# Tuning an antibody Fv against the penicillinase repressor

The starting design is an Fv that sits on the penicillinase repressor with both chains engaged. Acidic heavy-chain loops face a mostly basic patch, while the light chain covers hydrophobic surface and the end of a helix. All structures and outcomes here are model predictions, untested by experiment.

Target: MSNQGMSPAAMPVLGALEVTVLELVWAQPGISAKQVHETVGRERGVTLNTVQSTLDRLYRKALLEREKVSHAFRYRARVQRETLVAGMISALLGRFTDDNPSTVAAFVEATEQLDEDVVLALESELRARREQKQQ

Starting design: VH: QVQLVQSGAELKKPGASVKLSCKASGYTLTDYDYSWVKQATGQGLEWIGEIDPELGLTYYNEKFKGRATLTADKSTSTAYMELRSLRSEDSAVYFCARIDYANLSDIWGTGTTVTVSS VL: DIQMTQSPSSLSASVGDRVTITCKASDHILISVAWYQQKPGQAPRLLISGAFYLQTGVPSRFSGSGTGKDYTLTISSLQPEDFATYYCQQSFDDTRTFGGGTKVEIK

Folding the sequences together gives this model.
């Protein structure tokens, strides 16, 4: 069962472990599954096999590249963090505008707690994306 | 030279099974994943599934789950796709492919034609 | 389960034209999109992976763009050798779903 509550750290299109692993790959290009597991696996109870399948899914999504060095794969990110974050923001906003008016209302209500300058920048970005999508 | 060599054409009756082979030549089989793609005459491409022989992972198109089985044999450097309970709509060309995102390259077999007729 | 809706299903264009082919995913797929070219009687050839990254040996007139659900393959100046069928493919979920294809015919 997937996580019911969305978390900013989990991002709407990637799972929490996928995000955690991807952050490690950005921090340590060429990282192996064993190294990822040493960093996150024991404390979180995640097995080496789960880390390996997580890295494999990110690779199959074309978010990572890999090469085999000796007996193990080493992973690098194909996408920069900024590009991925922009895509995930777009996906999140699309779900709000496509699916549920009450969800859109809740999103708007949450943004009212931000600085006015931040709200205006966000509104401008949303308007630009709507005009681009309509063209 | 680096290539994927696919087995020859198959003529089968409905209800039979077929096991297609895809031999990796010129490199180590387990360095890459292998996809299988179906294309019926005059039709588009349909992904069947993929195997990662190094990690022992397989992935399937839901349409083919229960009928398709992907395996690999390291000792013969060969990937296999078995399709059971054949029917006439399984008549198609079946490709195997290796896609390498790190080196921005892809290698395809030339396809194996499977004909299912009564 | 993510479906790819590709359009148009076919088009005719002249040498030198700019050609645009679009794919829309049934759910958000970030940049997990590939584009393939297939000529009659041949295996497919990967052109672009990760929505933007040209494969080795693919001419620079091919480019990919898009985000979220909407992705585009562009041929900036169509050449006679570009007569082919083009397919998008998503790889975001555990499957790799192809679009229905776009047949490009040279006038």
């Amino acid at each position: 069962m997937s996580n019911q509550g969305m978390s900013p750290a989990a991002m709407p299109v990637l799972g929490a472990l996928e995000v955690t692993v991807l952050e490690l790959v950005w921090a340590q290009p060429g990282i192996s599954a064993k190294q990822v597991h040493e960093t996150v696996g024991r404390e979180r109870g995640v097995t080496l096999n789960t880390v390996q399948s997580t890295l494999d899914r990110l690779y199959r999504k074309a978010l990572l590249e890999r090469e085999k060095v000796s007996h193990a794969f080493r992973y690098r990110a194909r996408v920069q963090r900024e590009t991925l974050v922009a895509g995930m923001i777009s996906a999140l906003l699309g779900r709000f505008t496509d699916d549920n008016p009450s969800t859109v209302a809740a999103f708007v209500e949450a943004t009212e707690q931000l600085d006015e300058d931040v709200v205006l920048a966000l509104e401008s970005e949303l308007r630009a994306r709507r005009e681009q999508k309509q063209q | 030279q680096v290539q994927l060599v696919q087995s020859g054409a198959e003529l089968k009756k409905p209800g039979a099974s077929v096991k297609l082979s895809c031999k990796a030549s010129g490199y180590t089989l387990t360095d890459y994943d292998y996809s299988w793609v179906k294309q019926a005459t005059g039709q588009g491409l349909e992904w069947i599934g993929e195997i990662d022989p190094e990690l022992g992972l397989t992935y399937y198109n839901e349409k083919f789950k229960g009928r398709a089985t992907l395996t690999a044999d390291k000792s013969t450097s060969t990937a296999y796709m078995e399709l059971r309970s054949l029917r006439s709509e399984d008549s198609a060309v079946y490709f195997c492919a290796r896609i390498d995102y790190a080196n921005l390259s892809d290698i395809w077999g030339t396809g194996t034609t499977v004909t299912v007729s009564s | 389960d993510i479906q790819m809706t590709q359009s148009p299903s076919s088009l005719s264009a002249s040498v030198g034209d700019r050609v645009t082919i679009t794919c829309k995913a049934s759910d958000h797929i970030l940049i997990s999109v590939a584009w393939y070219q297939q000529k009659p009687g041949q295996a497919p050839r990967l052109l672009i992976s990760g929505a933007f990254y040209l494969q080795t040996g693919v001419p620079s007139r091919f480019s990919g763009s898009g985000t979220g659900k909407d992705y585009t393959l562009t041929i900036s100046s169509l050449q006679p050798e570009d007569f082919a069928t083009y397919y998008c493919q998503q790889s975001f979920d555990d499957t790799r779903t192809f679009g229905g294809g776009t047949k490009v015919e040279i006038k």

Numbering is sequential along each chain, not an antibody scheme. Each mutant is built on the current lead, meaning the best design so far, and compared with it.

## Light CDR3 and the surface around target R60

With light D93Y and R96Q, binding is expected to decrease. Light D93 only grazes target R60 and K61, whereas light R96 rests against R60 and hydrogen-bonds to its backbone despite their like charges. Losing that bond may outweigh any relief from repulsion, but the mutant has no reliable pose to check.

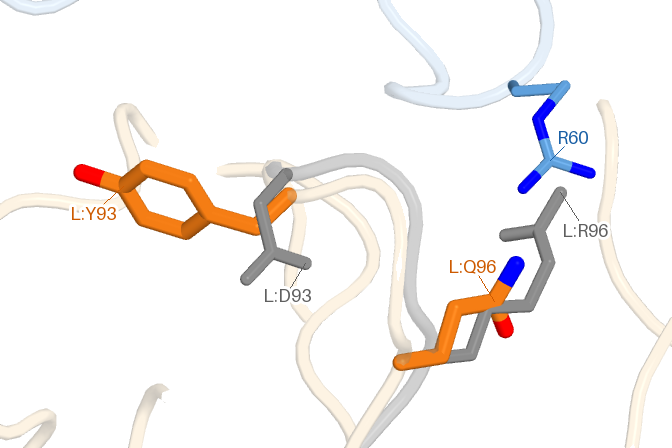
Light R96Q and D93Y near target R60, with old side chains gray, new ones orange and target residues blue. The close-ups each come from a single predicted structure, whose polar contacts are dashed; the text counts only contacts that most of the models share.

The computed call for heavy A102H with light S32Y, F92W and R96D is a large loss. Heavy A102 lies against target E65, and light S32 and F92 against target K61. All three grow, so crowding is plausible, although the new contacts are uncertain. Offering target R60 an opposite charge does not rescue the set.

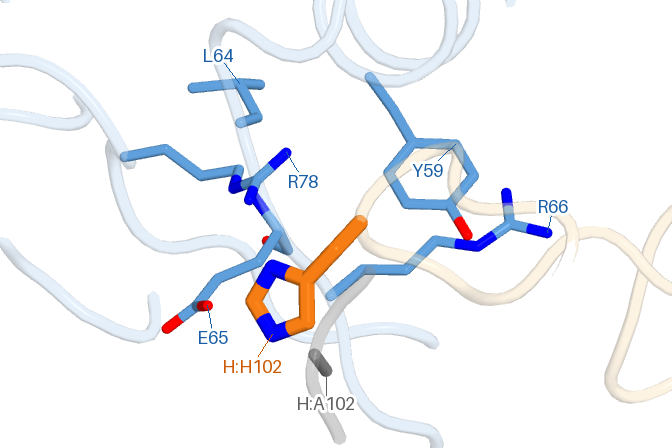
Heavy A102H, laid onto the earlier pose, near target Y59, E65 and R66.

Light I31P, S49N, Y53F and R96P are predicted to impair binding severely. In the lead, light I31 touches target L63 and V79, while light S49 and Y53 hold target R78. No dependable pose emerges. Proline restricts the backbone and removes its amide hydrogen, so two contact loops may be distorted.

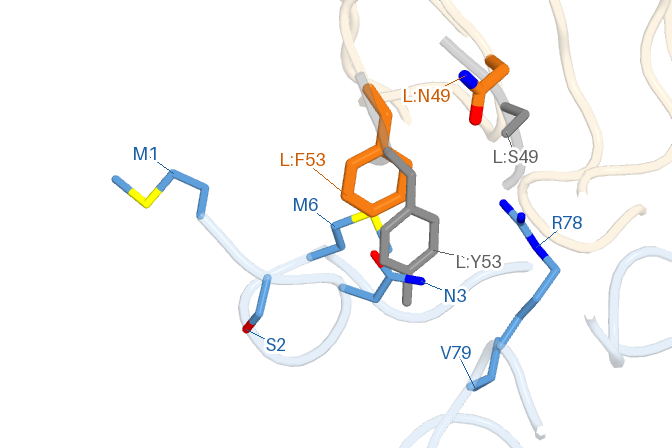
Light Y53F and S49N near target M6, R78 and V79.

## Heavy CDR2 and the target helix

The predicted verdict on heavy D31E, L55I, Y59W and L104Y is a major setback. Heavy D31 pairs with target K68 and heavy L55 touches target D56, while heavy L104 is peripheral. Heavy Y59 hydrogen-bonds to target D56 and leans on target R60. Tryptophan lacks its hydroxyl, which is one possible cause, but the mutant cannot be placed with confidence.

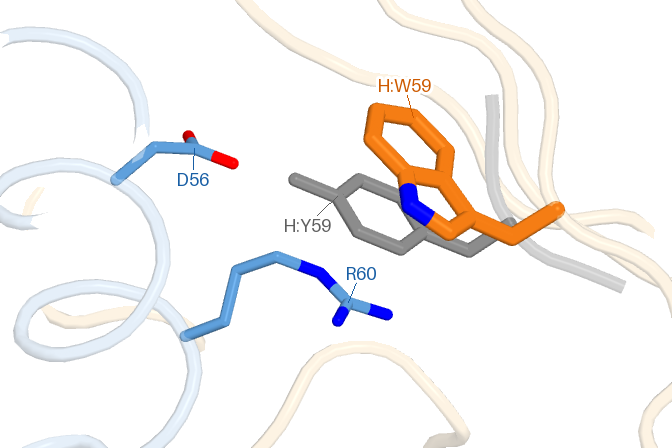
Heavy Y59W, laid onto the earlier pose, beside target D56 and R60.

Against the current lead, heavy Y59Q with light Y53D is expected to lose badly. Each removes an aromatic ring lying against a target arginine, R60 and R78 respectively. The new geometry is unresolved, but flat rings may suit these arginines better than smaller polar groups do.

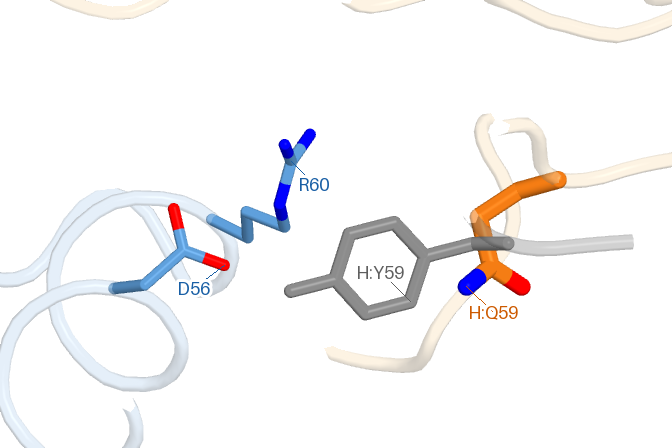
Heavy Y59Q beside target D56 and R60.

The modelled effect of heavy L57R and Y101L is roughly neutral. Heavy position 57 trades packing on target D56 for a hydrogen bond and packing with target S53. Heavy position 101, previously marginal, now touches target R66 and E67 and forms a backbone hydrogen bond with R66. Heavy L55 and light R96 lose contacts, perhaps cancelling the gains. The starting design remains the lead.

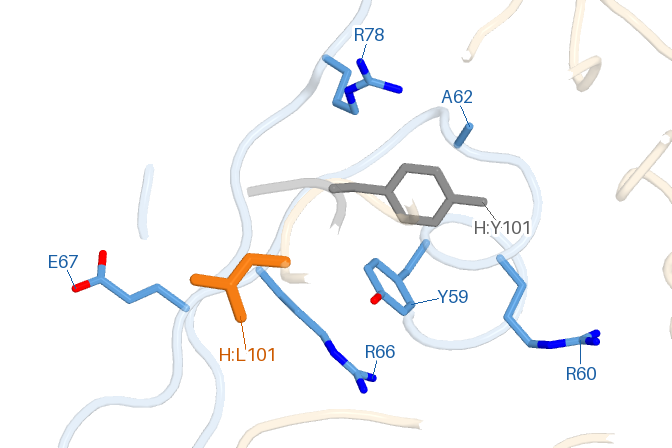
Heavy Y101L among target Y59, R66 and E67.

## The hydrophobic patch and the basic strand

With light L30I and D93N, binding is expected to fall sharply. Light L30 nestles among target V13, L14, L84, G87 and M88, while light D93 makes little contact. Isoleucine branches closer to the backbone and may fit that patch poorly, though no trustworthy pose supports this and neither mutation is tested alone.

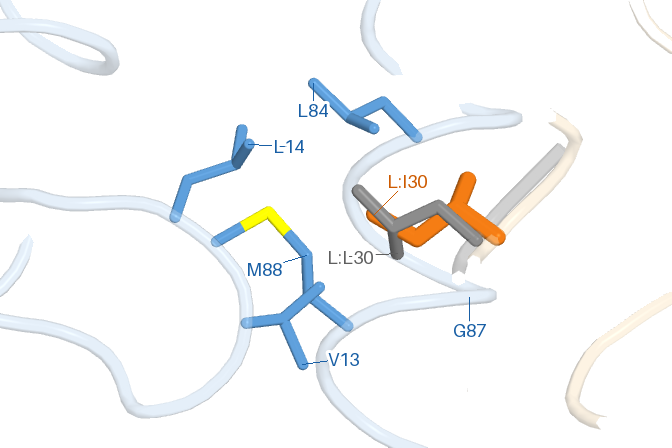
Light L30I with target V13, L14, L84, G87 and M88.

The computed call for heavy D52N and E54Y with light Y53N and S91L is a loss. The two heavy-chain acids form salt bridges to target R66 and K68, which neutral replacements cannot keep. Light Y53's packing on target R78 and light S91's bond to the target R60 backbone are also at risk. The pose is too uncertain to apportion blame.

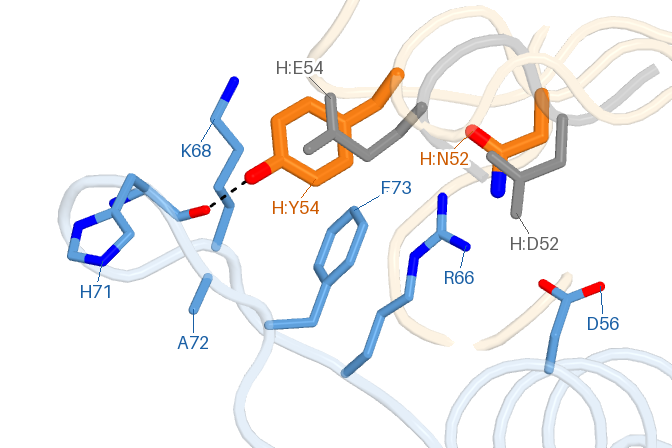
Heavy E54Y and D52N near target D56, R66, K68 and F73.

Heavy Y101D with light I31M, S91R and F92Y is predicted to make little difference. The pose shifts, and heavy D101 gains a backbone bond to target R66. Light position 31 moves from target L63 and V79 to T83, light R91 loses the bond to target R60, and light Y92 bonds to the target V13 backbone instead of packing on V13 and L14. It looks like an even trade, and nothing is carried forward.

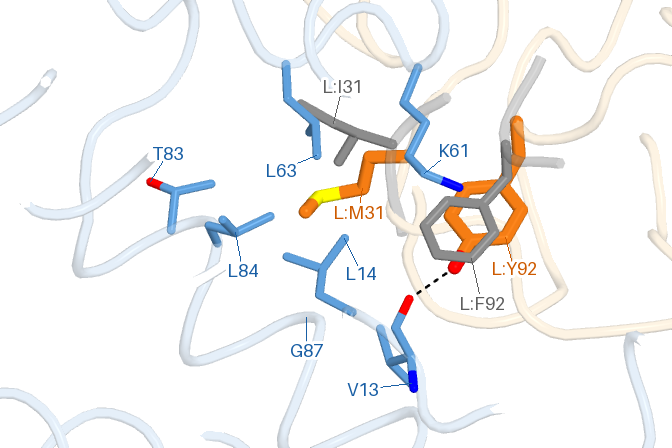
Light F92Y and I31M near target V13, K61, L63 and T83.

For heavy D33N and A102S, the prediction is an improvement. Heavy D33 forms a salt bridge with target R66 but sits close to the acidic target D56. Asparagine keeps a hydrogen bond to R66 without that repulsion. Heavy S102 adds a hydroxyl and bonds to the target R66 backbone, where alanine only touched target E65. Either could account for the gain, and both join the current lead.

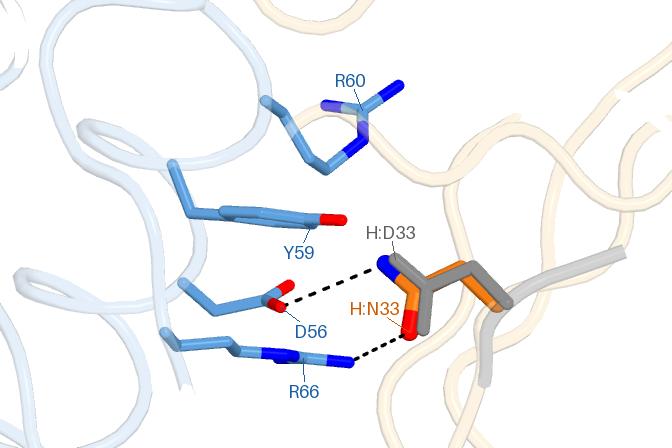
Heavy D33N among target D56, Y59, R60 and R66.

Against this lead, light S32T with F92W is expected to lose heavily. Light T32 still touches target K61 but drops serine's hydrogen bond to its backbone. Light W92 keeps phenylalanine's contacts and adds target P12, yet heavy L55 comes away from target Q52 and D56. The extra bulk may disturb how the whole Fv seats.

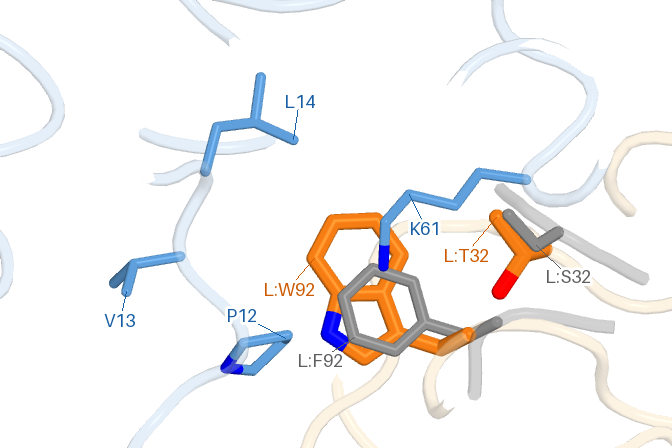
Light F92W and S32T with target P12, V13, L14 and K61.

The modelled effect of heavy E50W, D52W and E54Q with light D27M is a steep reduction in binding. These four acids pair with target R60, R66, K68 and R95, respectively. No convincing pose is found, and removing the salt bridges while inserting bulky tryptophans is a likely reason.

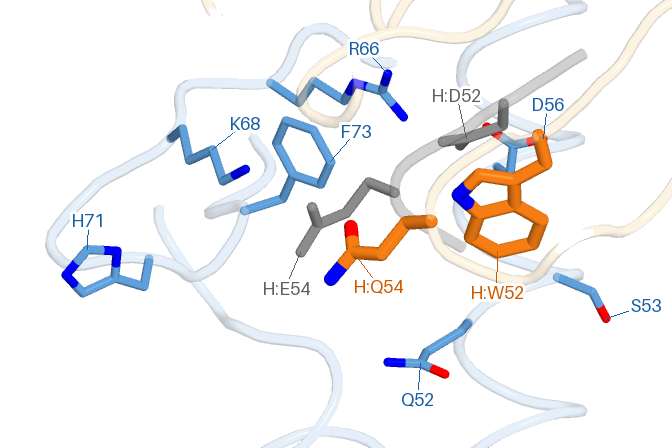
Heavy D52W and E54Q, laid onto the earlier pose, near target D56, R66 and K68.

## Heavy CDR3 and the target's N-terminal loop

Once heavy L104Q and D106V and light L30F and S32T are in place, binding is expected to increase. The pose shifts: light F30 lies against target M11 and A91 instead of leucine's patch, light T32 lets go of target K61, and light I31 leaves target L63 and V79 for A9. Heavy D100 gains a hydrogen bond to target Y59, and the heavy S102 backbone gains one to target R78.

Heavy positions 104 and 106 make little or no contact before or after, so contacts do not explain their part. The benefit may come from the overall reseating. All four mutations are carried forward.

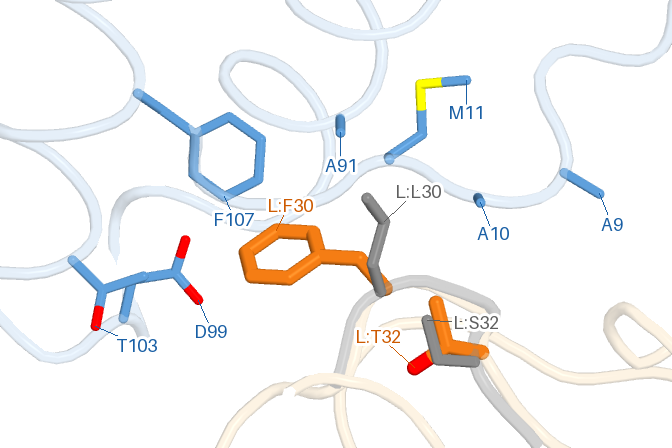
Light L30F and S32T, with the old binder laid onto the new pose, near target A9, M11 and A91.

The computed call for heavy E54Y and S102A with light F30L and F92Y is a large loss. Heavy Y54 gains bonds to the backbone of target H71 and A72 but forfeits the salt bridge to target K68. Heavy A102 loses the bond to target R66. Light L30 trades target M11 and A91 for V13 alone, and light Y92 swaps packing on target P12 and V13 for a backbone bond to K61. The new hydrogen bonds apparently do not repay these losses.

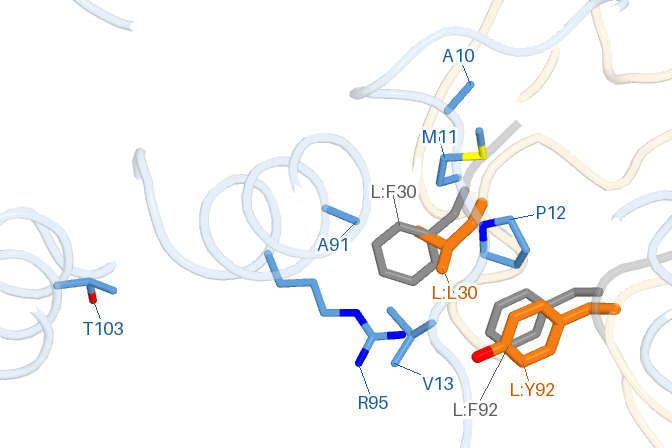
Light F30L and F92Y near target M11, P12, V13 and A91.

Heavy D52S and Y101S with light I31V and Y53F are predicted to weaken binding greatly. Heavy S52 loses the salt bridge to target R66. Heavy Y101, which in this lead rests on target Y59 and R60, gives way to a serine with only a backbone bond to target R66. Light V31 and F53 lose touch with target A9 and S7. Every side chain shrinks, and the costs may add up.

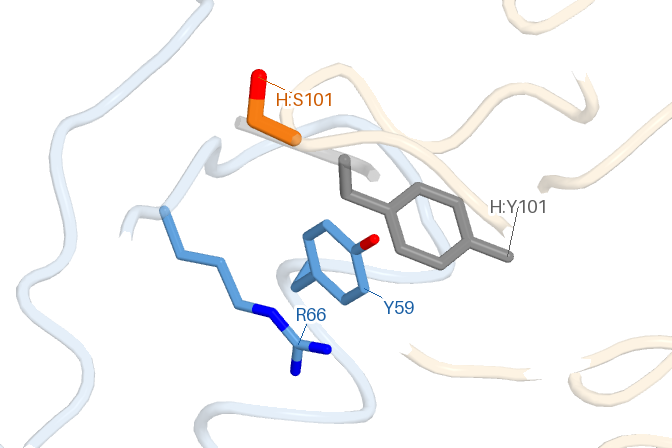
Heavy Y101S, with the old binder laid onto the new pose, near target Y59 and R66.

## The whole interface

The best design carries heavy D33N, A102S, L104Q and D106V with light L30F and S32T. It is predicted to bind far better than the start, with moderate confidence in the modelled interface.

Final design: VH: QVQLVQSGAELKKPGASVKLSCKASGYTLTDYNYSWVKQATGQGLEWIGEIDPELGLTYYNEKFKGRATLTADKSTSTAYMELRSLRSEDSAVYFCARIDYSNQSVIWGTGTTVTVSS VL: DIQMTQSPSSLSASVGDRVTITCKASDHIFITVAWYQQKPGQAPRLLISGAFYLQTGVPSRFSGSGTGKDYTLTISSLQPEDFATYYCQQSFDDTRTFGGGTKVEIK

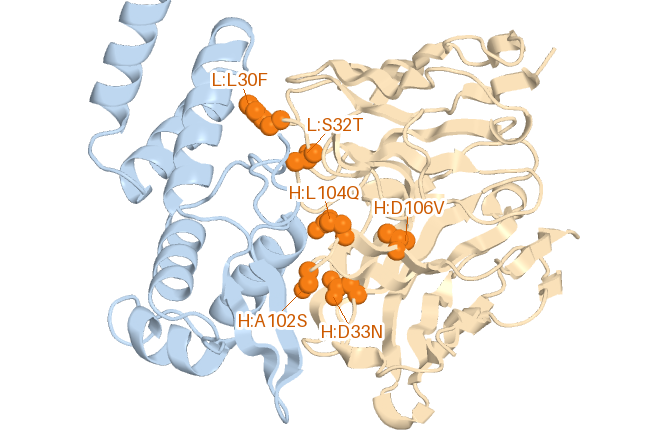
The final complex, with the target pale blue, the binder pale orange and side chains that differ from the start as orange spheres.

On the heavy chain, the predictions favor acids at 31, 50, 52 and 54, facing target R60, R66 and K68. They also favor the pairing of a neutral amide at heavy 33, near target D56, with a small hydroxyl at heavy 102. Tyrosines at heavy 59 and 101 cover the target helix in the final pose, although 101 tolerates replacement in mutants of the starting design.

On the light chain, the favored design has phenylalanines at 30 and 92 against target M11, P12 and V13, and an acid at 94 for target R57.

The predictions argue against stripping the heavy CDR2 acids, replacing heavy Y59 or light R96, and putting prolines or tryptophans into the contact loops. Since every mutant combines several mutations, these preferences are firmer for the combinations than for any single residue.